User: What surface does this minibinder cover on its target, an acetyltransferase from Idiomarinaceae?

Target sequence: MNIRFAKAADMPALTALEYQHYEAEGYPSAFLFQAYRQWPRMFWVAQTNREICGYVLAAPGEAKNEAWIMSALIGADYRGQGVGSILLQHALEELVSQGFKSIQLSVAPENTNALKLYEKLGFVIAERKDNYLGIGEHRVIMCFNASFSTCSNNA

Starting binder, 65 residues: SLEDFLARLLPEESRDDLEYLAKQFVRMILGPAGASAEEAAAAVSSKMRDAIKQLAGYFLRKKRQ

Folding the sequences together gives this model.
């Protein structure tokens, strides 16, 4: 398995992956292309042979030196094999090397598997947001703080 | 409209800033096809709402530059 920066040629396959998992709720092709154009060094794919196994997209946040994980998606055939952990760890290392100090994500509080994965990677719960995306759509905001490079006096 | 949708999603932002954000998000949702703000608002999904929340601050900071 090879982890690399996304290429423009990957966008159709990534759009298909989004649709297979999220259907109408997935990112449209135009969003993925625009994110690639704006943040090409914050967009990674995991690939085996000629097949994309998954991807991570990040983007700059509101504060200087803040980034958000916008999406982390593993193809159904590759789930349960540690691909998500490896890909996310690579993305975090890259974002830290680029000077980001805070890396954040949002996750539904019911998604206990994702919460456990993010905690193992060094994310901590920063905030709980009721109705973040509308009535009943709650989110937990988790943060990875690069300033704790020996990991985690706060983990 | 997209601007009215954004006002509900981002209730603390000014109408001027919401108009600016609407333009940024039309480009990201619909791309170069030039669809209307009404079509963009109809296309917003749950995942796009997360993206909008996460990116609004970035675009507003860029506007100030």

Model: It covers a hydrophobic patch formed by target Tyr27, Phe31, Trp39, Trp68 and Met70, along with charged residues such as Glu18, Glu137 and Arg139. The binder's fourth helix supplies most of the contacts, helped by Met28 on its second helix. All structures and binding effects described here come from computational prediction, not laboratory measurement.

User: Evaluate the effect of K47F on the binder's affinity for the target.

Model: Binder Lys47, early in the fourth helix, forms a salt bridge with target Glu18, hydrogen-bonds to Ser71 and lies against Tyr22 and Tyr27. Predicted affinity decreases sharply with the change. The variant cannot be placed reliably on the target, probably because a phenyl ring cannot replace the amine's polar interactions.

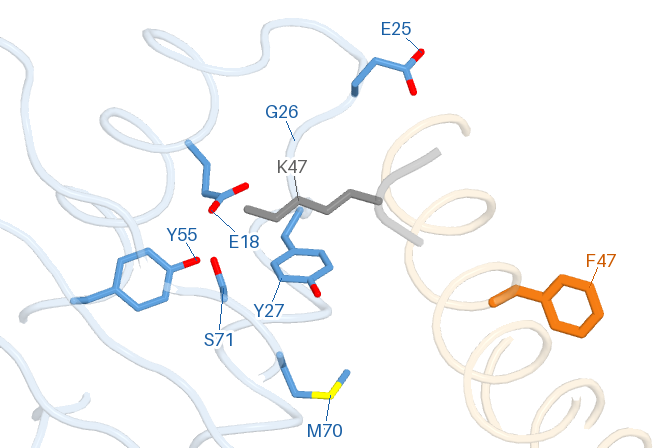
K47F overlaid on the earlier pose, with the old side chain gray, the new one orange, and target residues including Glu18, Tyr27 and Ser71 blue. Only one of the repeated predictions is pictured each time, with dashes for its possible hydrogen bonds; the text follows the consensus of the predictions, so the two can differ.

User: How would L30W change the binder's engagement with the target?

Model: Binder Leu30 sits in a loop and only grazes target Ala30. The change is predicted to weaken engagement greatly, leaving no dependable binding arrangement. So slight a contact does not explain the loss, though the loop may lack room for tryptophan.

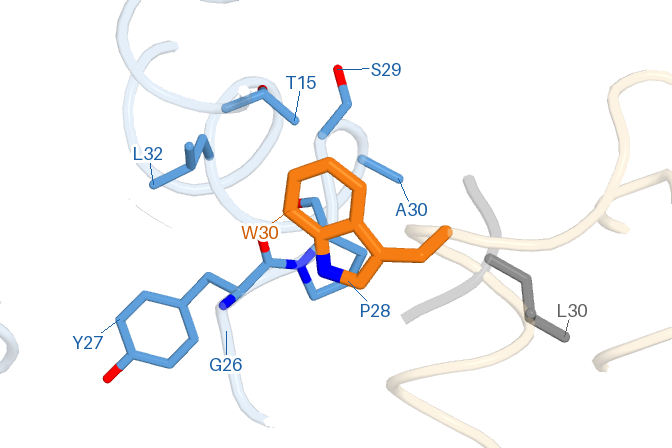
L30W overlaid on the earlier pose, near target Pro28, Ser29 and Ala30.

User: I'm planning to introduce R49L. What happens to binding?

Model: Binder Arg49, on the fourth helix, pairs with target Glu137 and hydrogen-bonds to the backbone of Leu133. Predicted binding decreases steeply, and the binder's placement becomes uncertain. Leucine offers neither a charge nor a side-chain hydrogen bond, which may be why.

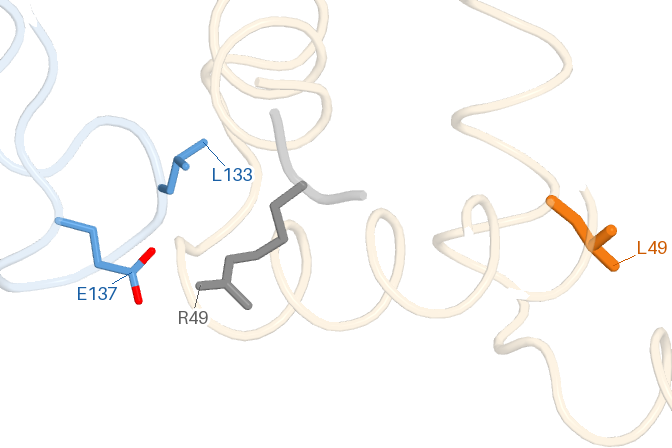
R49L overlaid on the earlier pose, beside target Leu133 and Glu137.

User: Does Y58V strengthen or weaken the complex?

Model: Binder Tyr58, farther along that helix, rests against target Trp39 and Pro60. The change weakens the modelled complex considerably. Valine touches target Gly61 instead, while binder Lys47 picks up target Gly26. The short side chain probably cannot cover the surface that the ring does.

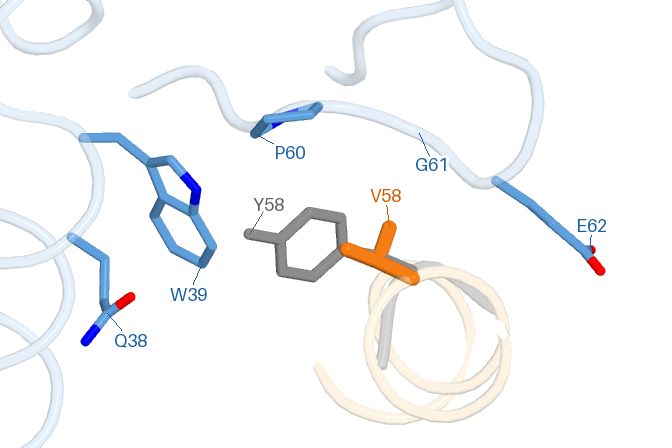
Y58V with target Trp39, Pro60 and Gly61.

User: Which direction does affinity move with R49K?

Model: This again replaces the arginine that holds target Glu137 and the Leu133 backbone. Computed affinity moves far downward, with no trustworthy pose. Since lysine keeps the charge and still loses, the position seems to need arginine's reach or its broad hydrogen-bonding group.

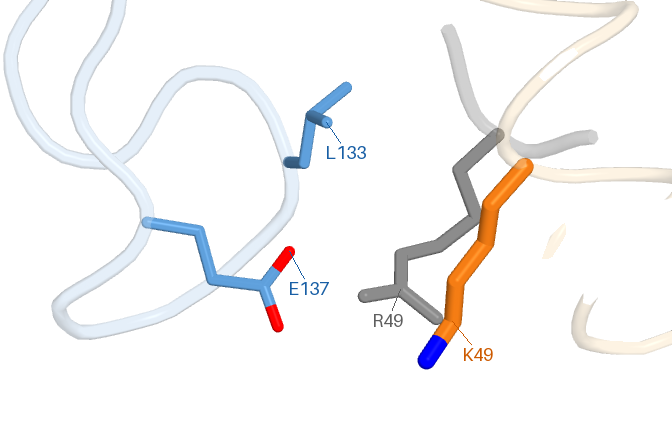
R49K overlaid on the earlier pose, beside target Leu133 and Glu137.

User: True or false: D50E would boost the binder's affinity.

Model: Binder Asp50, on the fourth helix, hydrogen-bonds to target Ser106, touches Leu133 and forms a salt bridge with Arg139. False; predicted affinity goes down a long way. No clear pose emerges, so contacts cannot explain the drop. The extra length may be awkward in this particular design.

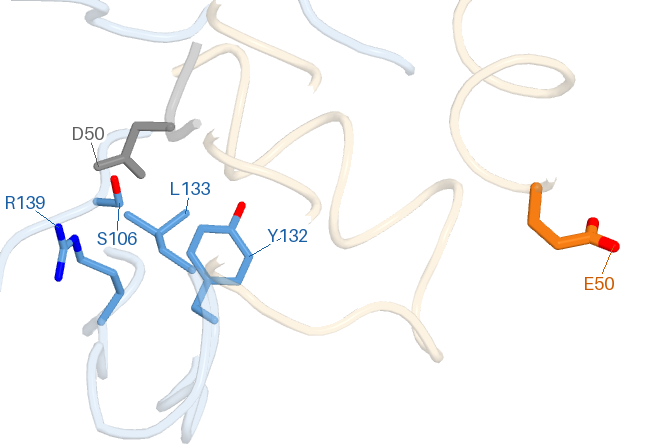
D50E overlaid on the earlier pose, among target Ser106, Tyr132, Leu133 and Arg139.

User: Evaluate the effect of M48F on affinity.

Model: Binder Met48, on the same helix, nestles against target Tyr27, Pro28 and Phe31. Expected affinity decreases greatly, and the complex has no convincing arrangement. A rigid ring may not fit where flexible methionine does.

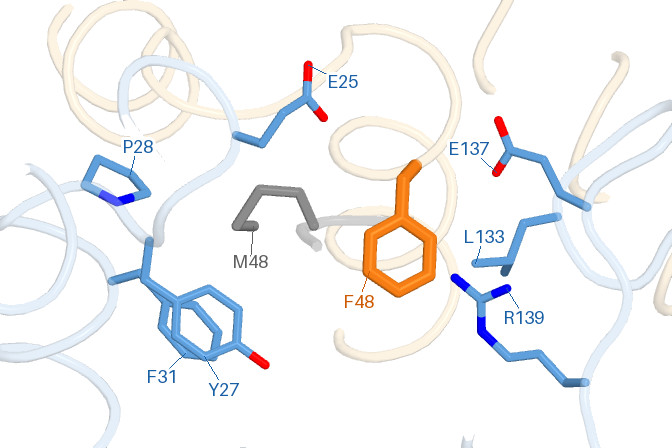
M48F overlaid on the earlier pose, near target Tyr27, Pro28 and Phe31.

User: How would R61E change engagement?

Model: Binder Arg61, late in the fourth helix, hydrogen-bonds to the backbone of target Gly61 and Glu62. The change weakens predicted engagement, so the starting design remains the running best. The new glutamate sits near target Glu62, where like charges probably repel. Binder Arg64 pairs with that residue, and binder Ser45 and Lys47 gain contact with target Gly26, apparently without making up the loss.

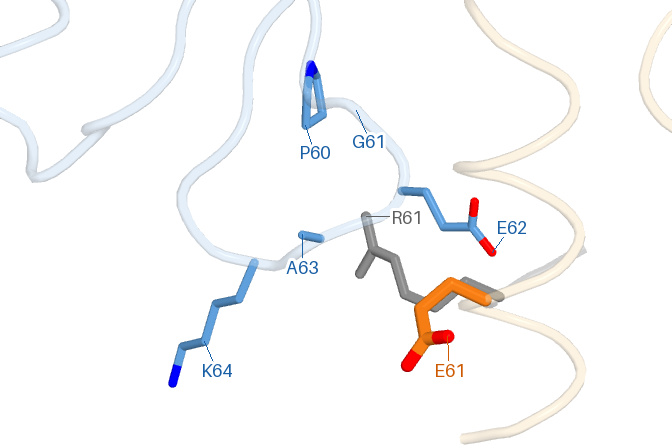
R61E beside target Gly61, Glu62 and Lys64.

User: I'm planning to introduce I29G. What happens to binding?

Model: Binder Ile29, in the loop after the second helix, just brushes target Ala30. Predicted binding increases, and this variant becomes the running best. Glycine itself only skims target Pro28, Ala30 and Phe31. However, binder Leu30 and Leu55 now meet target Phe31, and binder Gln54 gains a backbone hydrogen bond with target Trp68. Binder Ser46 loses its bond to target Glu25, and binder Met48 leaves target Tyr27 and Phe31. A smaller, more flexible residue may let the interface settle differently.

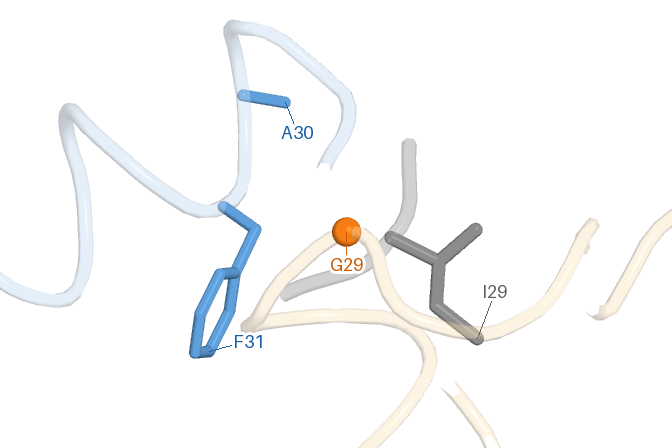
I29G near target Ala30 and Phe31.

User: With I29G carried forward, does K47P strengthen or weaken the complex?

Model: Binder Lys47 still engages target Glu18, Ser71, Tyr22 and Tyr27. The change weakens the predicted complex severely. Proline keeps only Tyr27, while binder Gln54 loses its bond to target Trp68 and binder Arg61 parts from target Lys64. The missing amine is again a likely cause.

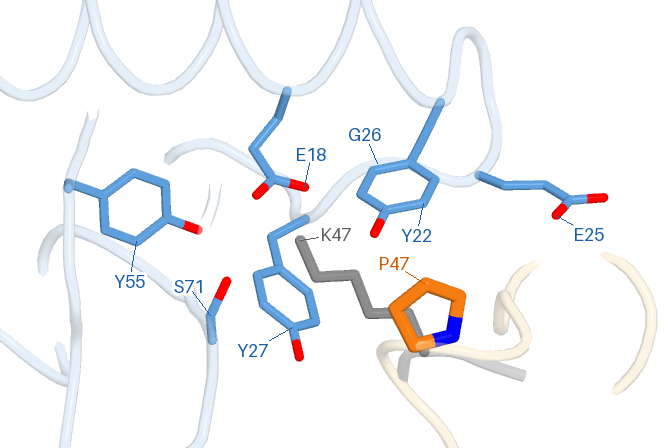
K47P with target Glu18, Tyr22, Tyr27 and Ser71.

User: Which direction does affinity move with L30Y?

Model: In the running best, binder Leu30 leans on target Phe31. Modelled affinity moves sharply downward. Tyrosine finds no lasting contact, although binder Met48 returns to target Tyr27 and Phe31. Together with L30W, this suggests that large aromatics suit this loop position poorly.

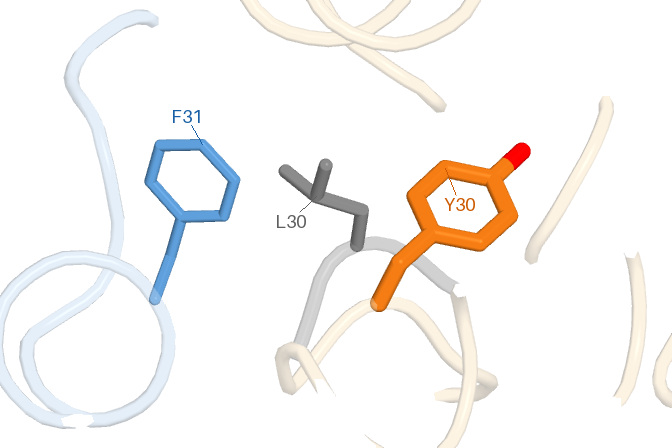
L30Y beside target Phe31.

User: True or false: D50F would boost affinity.

Model: Binder Asp50 now hydrogen-bonds to target Ser106 and touches Leu133. False; computed affinity goes down heavily. Phenylalanine lies against target Trp68, Met70, Ser106 and Leu133, and binder Gln54 trades its bond with target Trp68 for one with Tyr132. The added packing apparently cannot repay the disrupted hydrogen bonding.

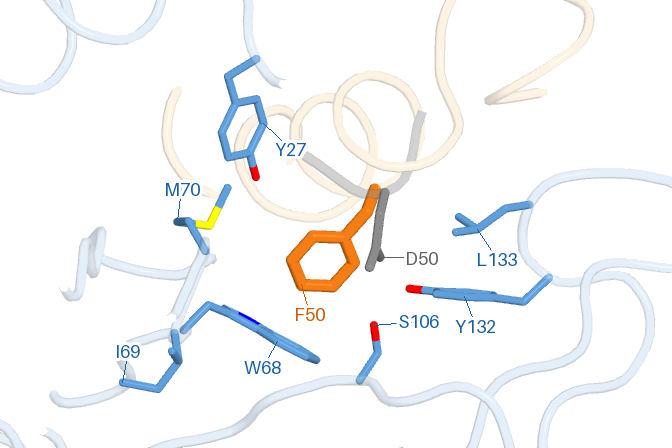
D50F among target Trp68, Met70, Ser106 and Leu133.

User: Evaluate the effect of M28R on affinity.

Model: Binder Met28 reaches from the second helix to target Phe31, Gln34 and Trp39. Predicted affinity decreases greatly. Arginine retains only Gln34, and the bond from binder Gln54 to target Trp68 disappears, though binder Met48 and Ala51 regain some packing. A charged group probably suits this aromatic patch much less than methionine does.

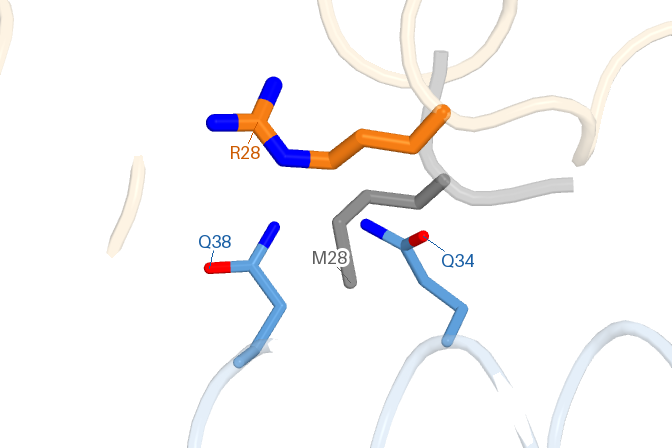
M28R with the old binder overlaid on the new pose, near target Gln34 and Gln38.

User: How would K47N change engagement?

Model: It removes the lysine that reaches target Glu18 and Ser71 alongside Tyr22 and Tyr27. Engagement is predicted to weaken drastically. Asparagine instead hydrogen-bonds to the backbone of target Glu25 and touches Glu25, Gly26 and Tyr27. Among other shifts, binder Leu30 leaves target Phe31 and binder Gln54 loses its bond to target Trp68. Like phenylalanine and proline, asparagine lacks the long, positive side chain that this site appears to need.

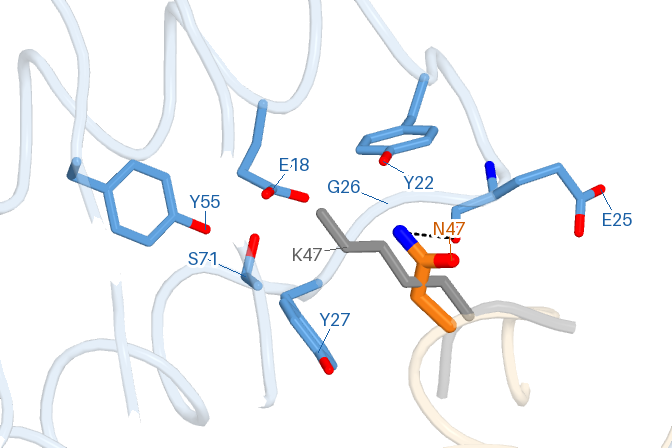
K47N with target Glu18, Glu25, Gly26 and Tyr27.

User: I'm planning to introduce L55W. What happens to binding?

Model: Binder Leu55, midway along the fourth helix, fits against target Phe31, Trp39 and Met70. Expected binding decreases steeply. Tryptophan keeps those partners and adds Ala35, and binder Met48 regains packing. But binder Met28 loses target Phe31 and Trp39, and binder Gln54 shifts its hydrogen bond from target Trp68 to Tyr132. The larger ring seems to crowd out its neighbours.

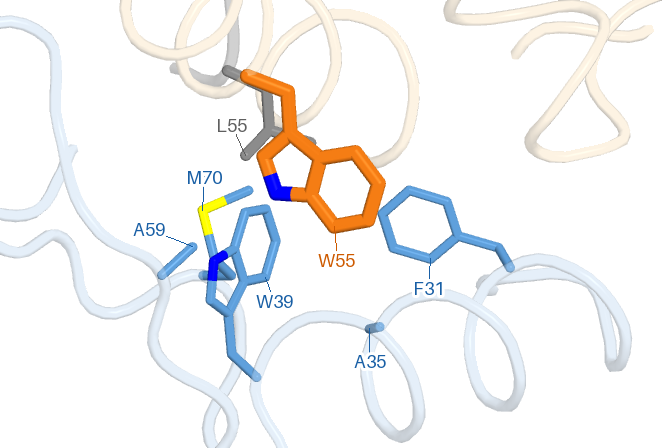
L55W among target Phe31, Ala35, Trp39 and Met70.

User: Does G31I strengthen or weaken the complex?

Model: Binder Gly31 is a loop residue with no persistent target contact. The change strengthens the predicted complex and joins I29G in the running best. Isoleucine has no stable contact either, and binder Lys53 loses its hydrogen bond to the backbone of target Tyr132. The contacts do not explain the gain; perhaps isoleucine steadies the loop.

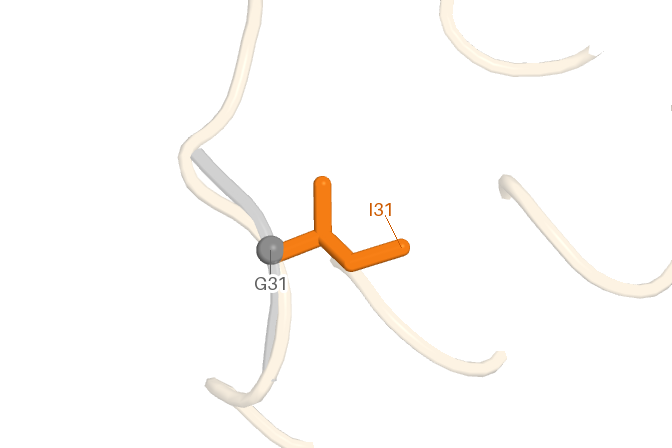
G31I, with no target residue close enough to be drawn.

User: With I29G and G31I in place, which direction does affinity move with D50E?

Model: Binder Asp50 still bonds to target Ser106 and touches Leu133. Predicted affinity stays about level, so the running best keeps aspartate. Glutamate preserves those contacts and adds a salt bridge to target Arg139. Binder Lys53 and Gln54 gain hydrogen bonds to target Tyr132 and Ser106, respectively, while binder Arg49 loses packing against target Leu133. The same change is very costly in the starting design, so its effect seems to depend on the rest of the binder.

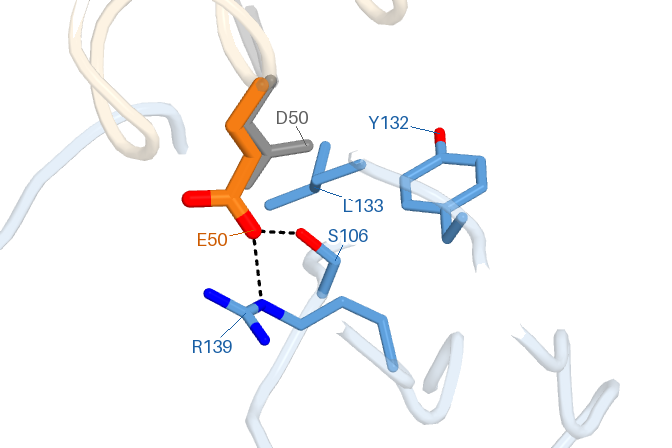
D50E among target Ser106, Tyr132, Leu133 and Arg139.

User: Which design is best overall, and what does this target want from a binder?

Model: The best design carries I29G and G31I and is predicted to bind far better than the start.

Its sequence: SLEDFLARLLPEESRDDLEYLAKQFVRMGLIPAGASAEEAAAAVSSKMRDAIKQLAGYFLRKKRQ

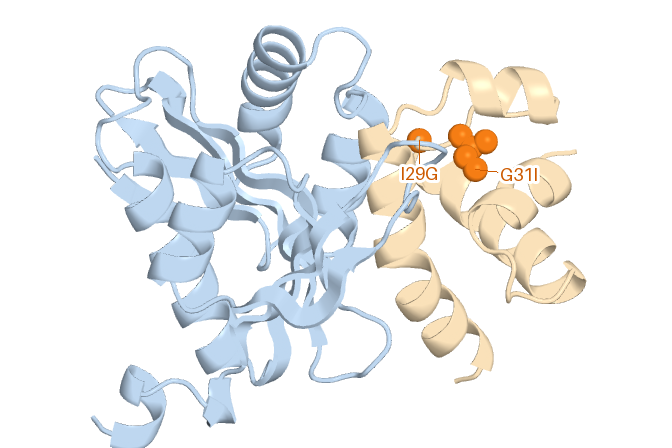
The whole final complex, with the target pale blue, the binder pale orange and the side chains changed by I29G and G31I as orange spheres.

The predictions favor a fourth helix with well-matched polar side chains. Binder Lys47 reaches target Glu18 and Ser71, binder Arg49 holds target Glu137 and the Leu133 backbone, and binder Arg61 bonds to the backbone of target Gly61 and Glu62. Binder position 50 suits an acidic hydrogen-bond partner for target Ser106, with aspartate the safer choice.

They also favor hydrophobic side chains of fitting size: binder Met28, Leu30, Leu55 and Tyr58 around target Phe31 and Trp39, and binder Met48 against target Pro28. Binder Gln54 contacts target Trp68 and Met70, though no variant tests it directly. The predicted gains come from glycine at 29 and isoleucine at 31, in a binder loop that makes little direct contact.

On the binder, the predictions argue against aromatics at 30, 47, 48, 50 and 55, arginine at 28, valine at 58, an acid at 61, and replacing Lys47 or Arg49, even with lysine for the latter.